A tryptophan on a helix, with a histidine and an aspartate about one turn away, is the landmark of this site on a BON domain-containing protein from Micromonospora. The binder is an antibody Fv. All structures here are computer models, and every effect on binding is inferred from them, not measured.

Target sequence: MTYPWFFPHEFPSLFETRPTSEDARLACRLLDRMQRDPLLRHERICIEVQNRVVILDGVVSSAEVSAAAHDRAWSTPGVHDVNNRLRASAD

Starting design: VH: QVQLKESGPGLVAPSQSLSITCTVSGFSLSLYFVHWVRQPPGKGLEWLGVILTGGITHYNSALMSRVSISKDNSKSQVFLKMKSLQTDDTAMYYCARLAHGTTSSSYKMAYWGQGTSVTVSS VL: QAVVTQESALTTSPGETVTLTCRSSTGDTAVPPYANWVQEKPDHLFTGLIGGRLNRLPGVPARFSGSLIGDKAALTITGAQTEDEAIYFCALRQDARYVFGGGTKLTVL

Binder residues are marked HC (heavy chain) or LC (light chain), and unmarked residues belong to the target. Numbering is sequential along each chain. The starting design is the first lead.

## Variant 1: HC L52S, LC D95F

Problem: HC Leu52 rests against Asp71, and LC Asp95 hydrogen-bonds to the backbone of Gly78. What happens with serine and phenylalanine in their places?

Solution: The pair is predicted to be very harmful, and no reliable binding arrangement emerges. Serine offers less packing surface and phenylalanine's ring cannot make that hydrogen bond, so either could be responsible.

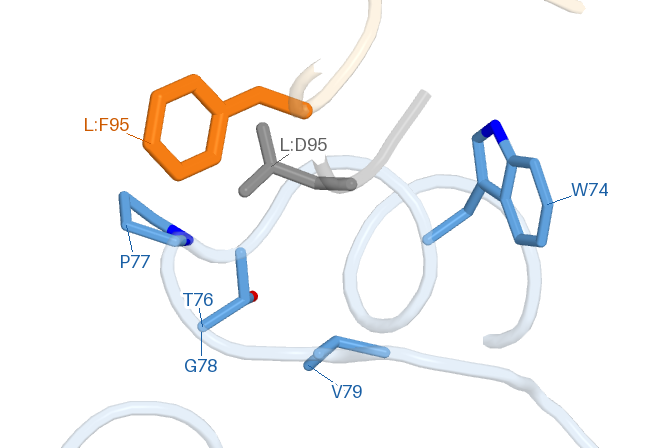
LC D95F near target Trp74 and Thr76 to Val79, with the old side chain gray, the new one orange and target residues blue. These views use one predicted model apiece and draw its polar contacts as dashes; the text follows the consensus of the predictions, so the two can differ.

## Variant 2: HC S104Y

Problem: HC Ser104, in CDR-H3, has no consistent partner. What does a tyrosine do here?

Solution: The edit is predicted to be harmless but no gain, and is not kept. Tyrosine only grazes Phe7, His9 and Glu10. As the binder moves, LC Tyr34 meets His80 and Asp81 while LC Pro32 and Pro33 leave His80, so gains and losses may cancel.

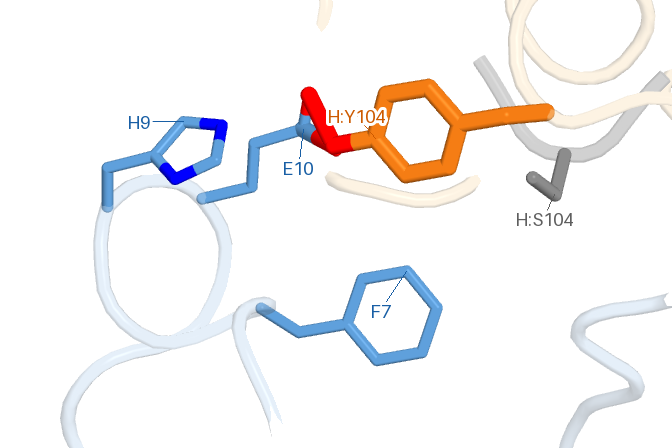
HC S104Y near target Phe7, His9 and Glu10, with the old binder overlaid on the new pose.

## Variant 3: HC L52N, LC P32N

Problem: HC Leu52 leans on Asp71, and the backbone of LC Pro32 hydrogen-bonds to His80. How does asparagine fare at both?

Solution: The predicted effect is strongly negative, leaving the complex uncertain. Both polar replacements of HC Leu52 have fared badly, suggesting a need for nonpolar bulk, though neither was tested alone.

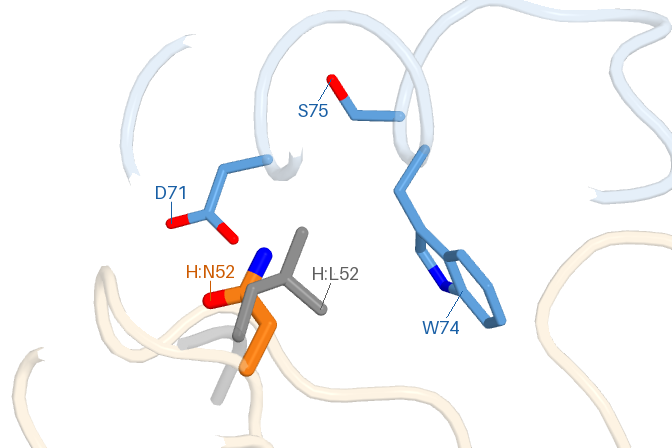
HC L52N with target Asp71, Trp74 and Ser75.

## Variant 4: HC G54K

Problem: HC Gly54, in CDR-H2, hydrogen-bonds to Asp71 through its backbone. What follows from giving it a lysine side chain?

Solution: This is predicted to be helpful, and the variant becomes the current lead. Lysine keeps the backbone bond and lies against Ala68 and Asp71. The binder resettles, bringing HC Leu31 to Ala63, HC Leu52 to Trp74 and HC Thr53 to Ala67, while HC Gly55 and LC Pro32 lose their backbone bonds. Broader coverage of the helix probably explains the gain; positive charge near Asp71 may help, though no salt bridge appears.

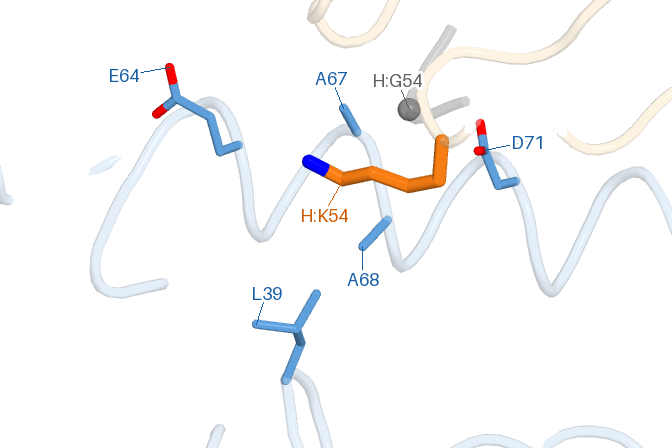
HC G54K with target Leu39, Glu64, Ala67, Ala68 and Asp71.

## Variant 5: LC R93F

Problem: LC Arg93 lies against Trp74 and His80 and hydrogen-bonds to the backbones of both and of Val79. Can phenylalanine stand in?

Solution: The swap is predicted to be severely damaging, with no dependable placement of the binder. A phenyl ring can pack but cannot donate hydrogen bonds, which this stretch of backbone seems to need.

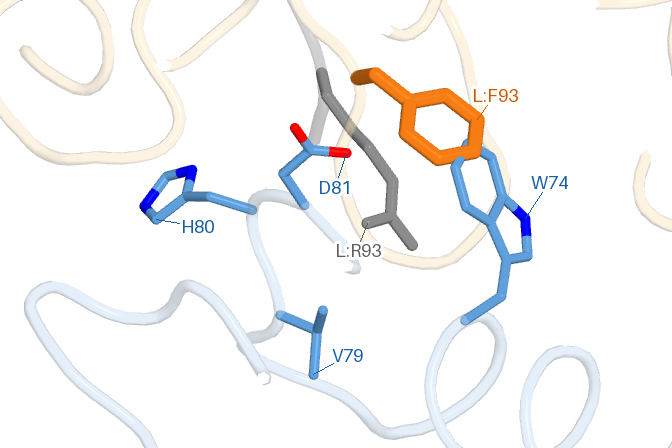
LC R93F overlaid on the earlier pose, with target Trp74, Val79, His80 and Asp81.

## Variant 6: HC H100Q, HC S105P

Problem: HC His100 just brushes His70, as HC Ser105 does Asn84. What do glutamine and proline bring?

Solution: Together they are predicted to be advantageous, giving a new lead. The backbone of HC Gln100 hydrogen-bonds to His70, while HC Pro105 has no lasting contact. The binder moves, and HC Thr102 releases Ser66 and Ala67. The new bond or a proline-stiffened loop could account for the gain, but the edits cannot be separated.

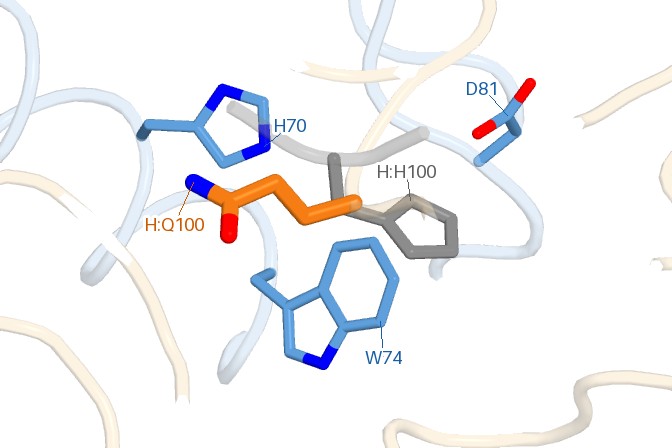
HC H100Q with target His70, Trp74 and Asp81.

## Variant 7: HC L31D, HC F33H

Problem: HC Leu31 covers Ala63 and Glu64, and HC Phe33 touches Trp74. How do aspartate and histidine compare?

Solution: They are predicted to be very harmful. In a displaced complex, HC His33 still meets Trp74 and adds a hydrogen bond to Asp71, but HC Asp31 loses contact. Lost packing and repulsion from Glu64 are plausible causes, and the histidine may share the blame.

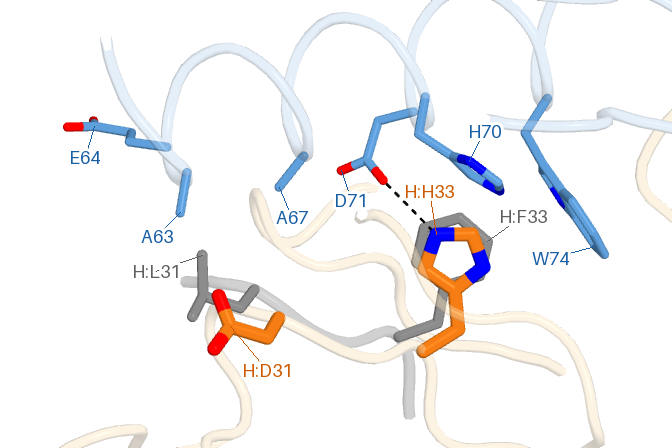
HC F33H and HC L31D with target Ala63, Glu64, Ala67, His70, Asp71 and Trp74.

## Variant 8: LC Y98G

Problem: LC Tyr98 sits against Trp74. What if glycine replaces it?

Solution: The predicted effect is sharply negative, and the model finds no convincing complex. Removing the ring probably opens a gap beside the tryptophan and may loosen CDR-L3.

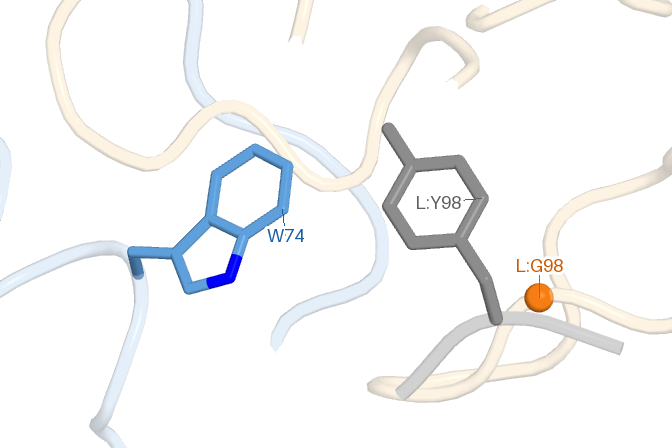
LC Y98G overlaid on the earlier pose, with target Trp74.

## Variant 9: HC F33L

Problem: HC Phe33 also borders Trp74. Does leucine serve as well?

Solution: Leucine is predicted to be highly damaging. It touches both His70 and Trp74, and HC His35 joins in at Trp74, so the contacts do not explain the drop. Phenylalanine's broad, flat ring may simply fit better.

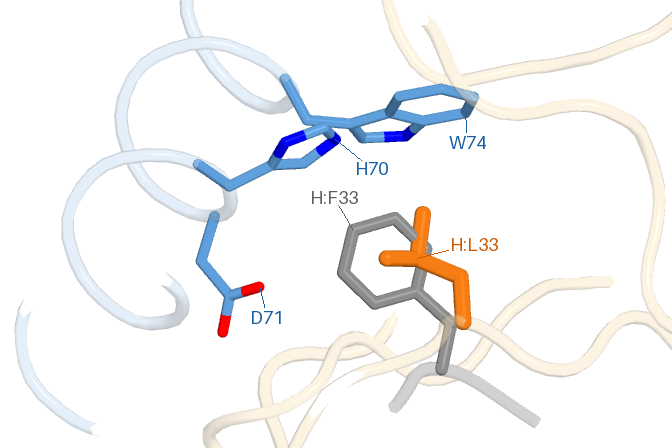
HC F33L with target His70, Asp71 and Trp74.

## Variant 10: HC T103Y, LC A96W

Problem: HC Thr103 hydrogen-bonds to Asn83, and LC Ala96 skims Trp74. What do tyrosine and tryptophan do here?

Solution: The combination is predicted to be very harmful and yields no trustworthy arrangement. Either large ring might crowd the interface, and threonine's hydrogen bond may be missed.

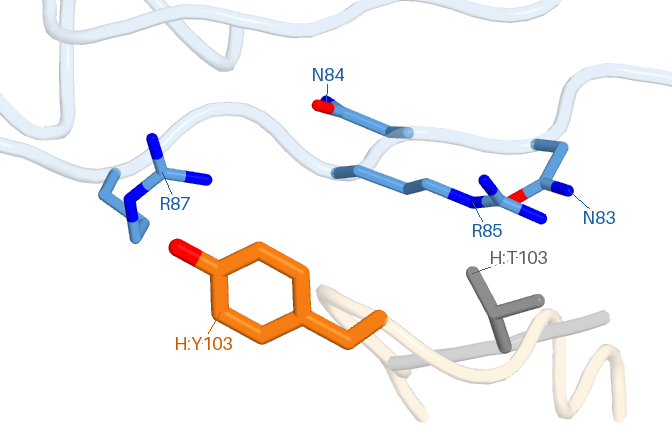
HC T103Y overlaid on the earlier pose, with target Asn83, Asn84, Arg85 and Arg87.

## Variant 11: HC L31Y, LC Y98F

Problem: HC Leu31 contacts Ala63 and Glu64, and LC Tyr98 contacts Trp74. How do tyrosine and phenylalanine, respectively, perform?

Solution: The predicted effect is heavily negative. HC Tyr31 keeps Ala63 but loses Glu64, and LC Phe98 still touches Trp74. So small a contact change hardly explains the result; a poor fit at HC 31 or the missing hydroxyl at LC 98 could matter.

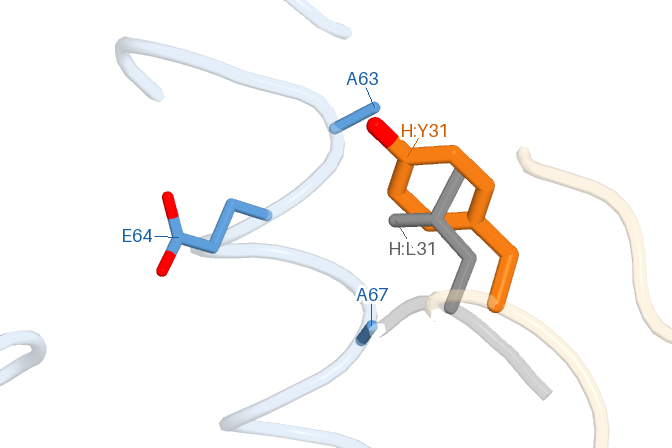
HC L31Y with target Ala63, Glu64 and Ala67.

## Variant 12: LC R93F, LC D95N

Problem: LC Arg93 rests on Trp74 and bonds to the Trp74 and His80 backbones, while LC Asp95 bonds to that of Gly78. What comes of pairing phenylalanine with asparagine?

Solution: This is predicted to be severely damaging, with no credible docking. R93F did as much alone in an earlier lead, so little can be concluded about D95N.

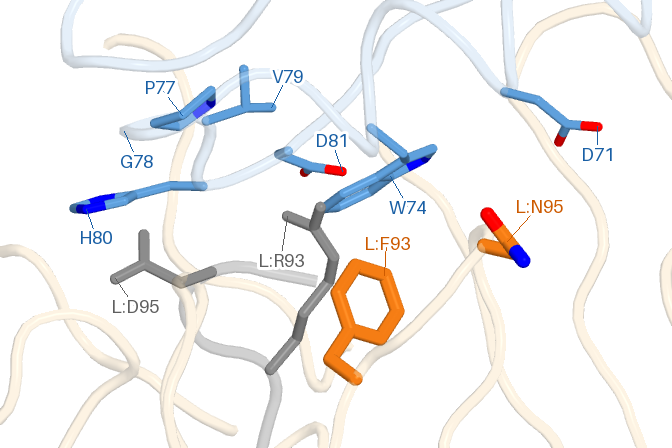
LC R93F and LC D95N with target Asp71, Trp74 and Pro77 to Asp81.

## Variant 13: HC T102G, LC P32F

Problem: HC Thr102 lightly touches Asp81 and Val82, and LC Pro32 now has no regular partner. What changes with glycine and phenylalanine?

Solution: The pair is predicted to be helpful and becomes the current lead. HC Gly102 only brushes Val82 to Asn84, and LC Phe32 makes no stable contact. However, HC Thr103 now forms a backbone-to-backbone hydrogen bond with Asn84 and rests on Arg85, and LC Tyr34 reaches His80. LC Arg93 gives up its bond to Trp74. Glycine may let CDR-H3 settle along the strand, although neither edit is isolated.

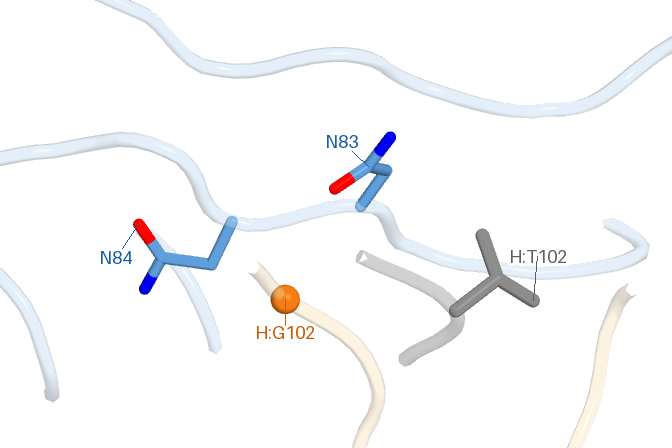
HC T102G near target Asn83 and Asn84, with the old binder overlaid on the new pose.

## Variant 14: HC Q100G, LC F32A

Problem: HC Gln100 bonds to His70 through its backbone, and LC Phe32 stays clear of the target. What if they shrink to glycine and alanine?

Solution: The outcome is predicted to be very harmful. HC Gly100 loses the His70 bond, and LC Ala32 remains unengaged. HC Tyr107 leaves Asn84, and LC Arg93 trades a salt bridge with Asp81 for backbone bonds. Another glycine may make CDR-H3 too flexible, but an indirect role for LC Phe32 remains possible.

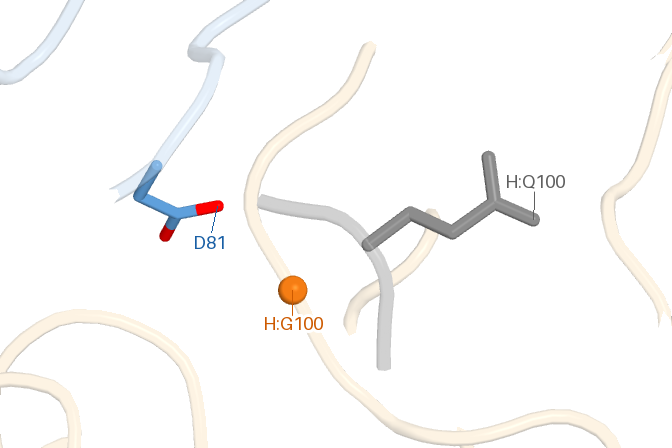
HC Q100G near target Asp81, with the old binder overlaid on the new pose.

## Variant 15: HC H58S, HC G102E

Problem: HC His58 touches and hydrogen-bonds to Ser75, and HC Gly102 skirts Val82 to Asn84. How do serine and glutamate fare?

Solution: The predicted effect is strongly negative. HC Ser58 loses Ser75, presumably being too short. HC Glu102 gains a backbone bond with Val82 and contact with Asn83, but the HC Thr103 bond to Asn84 and the LC Arg93 salt bridge disappear. Either edit could be the cause.

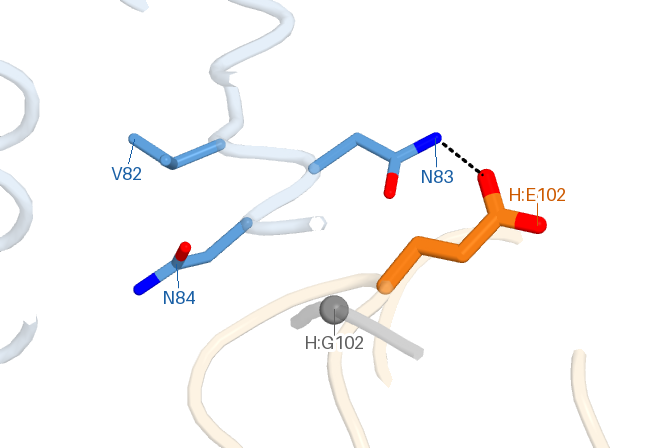
HC G102E with target Val82, Asn83 and Asn84.

## What this target wants

Variant 13 is the best design, predicted to be far better than the start. It carries HC G54K, H100Q, T102G and S105P, plus LC P32F.

Final design: VH: QVQLKESGPGLVAPSQSLSITCTVSGFSLSLYFVHWVRQPPGKGLEWLGVILTKGITHYNSALMSRVSISKDNSKSQVFLKMKSLQTDDTAMYYCARLAQGGTSPSYKMAYWGQGTSVTVSS VL: QAVVTQESALTTSPGETVTLTCRSSTGDTAVFPYANWVQEKPDHLFTGLIGGRLNRLPGVPARFSGSLIGDKAALTITGAQTEDEAIYFCALRQDARYVFGGGTKLTVL

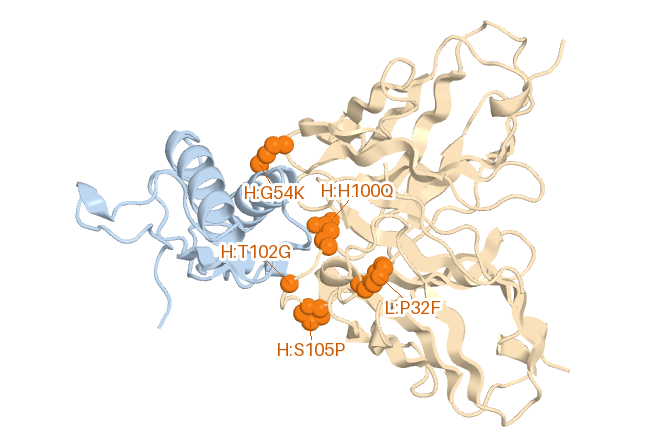
The final complex, with the target pale blue, the binder pale orange and side chains that differ from the start as orange spheres.

The predictions favor enclosing Trp74 with HC Phe33 and Leu52 and LC Arg93, Ala96 and Tyr98. Single edits support phenylalanine at HC 33, tyrosine at LC 98 and arginine at LC 93, which also pairs with Asp81. Along the helix, they favor lysine at HC 54, beside Ala68 and Asp71.

Other preferences rest on paired edits: leucine at HC 31 and 52, histidine at HC 58 for Ser75, and aspartate at LC 95 for Gly78. In CDR-H3, the favored combination is glutamine at 100, glycine at 102, threonine at 103 and proline at 105, with backbone bonds to His70 and Asn84.

The models argue against trimming the aromatics around Trp74 or putting a nonpolar ring at LC 93 and, less certainly, against polar residues at HC 52, an acid near Glu64, and large rings at HC 103 or LC 96.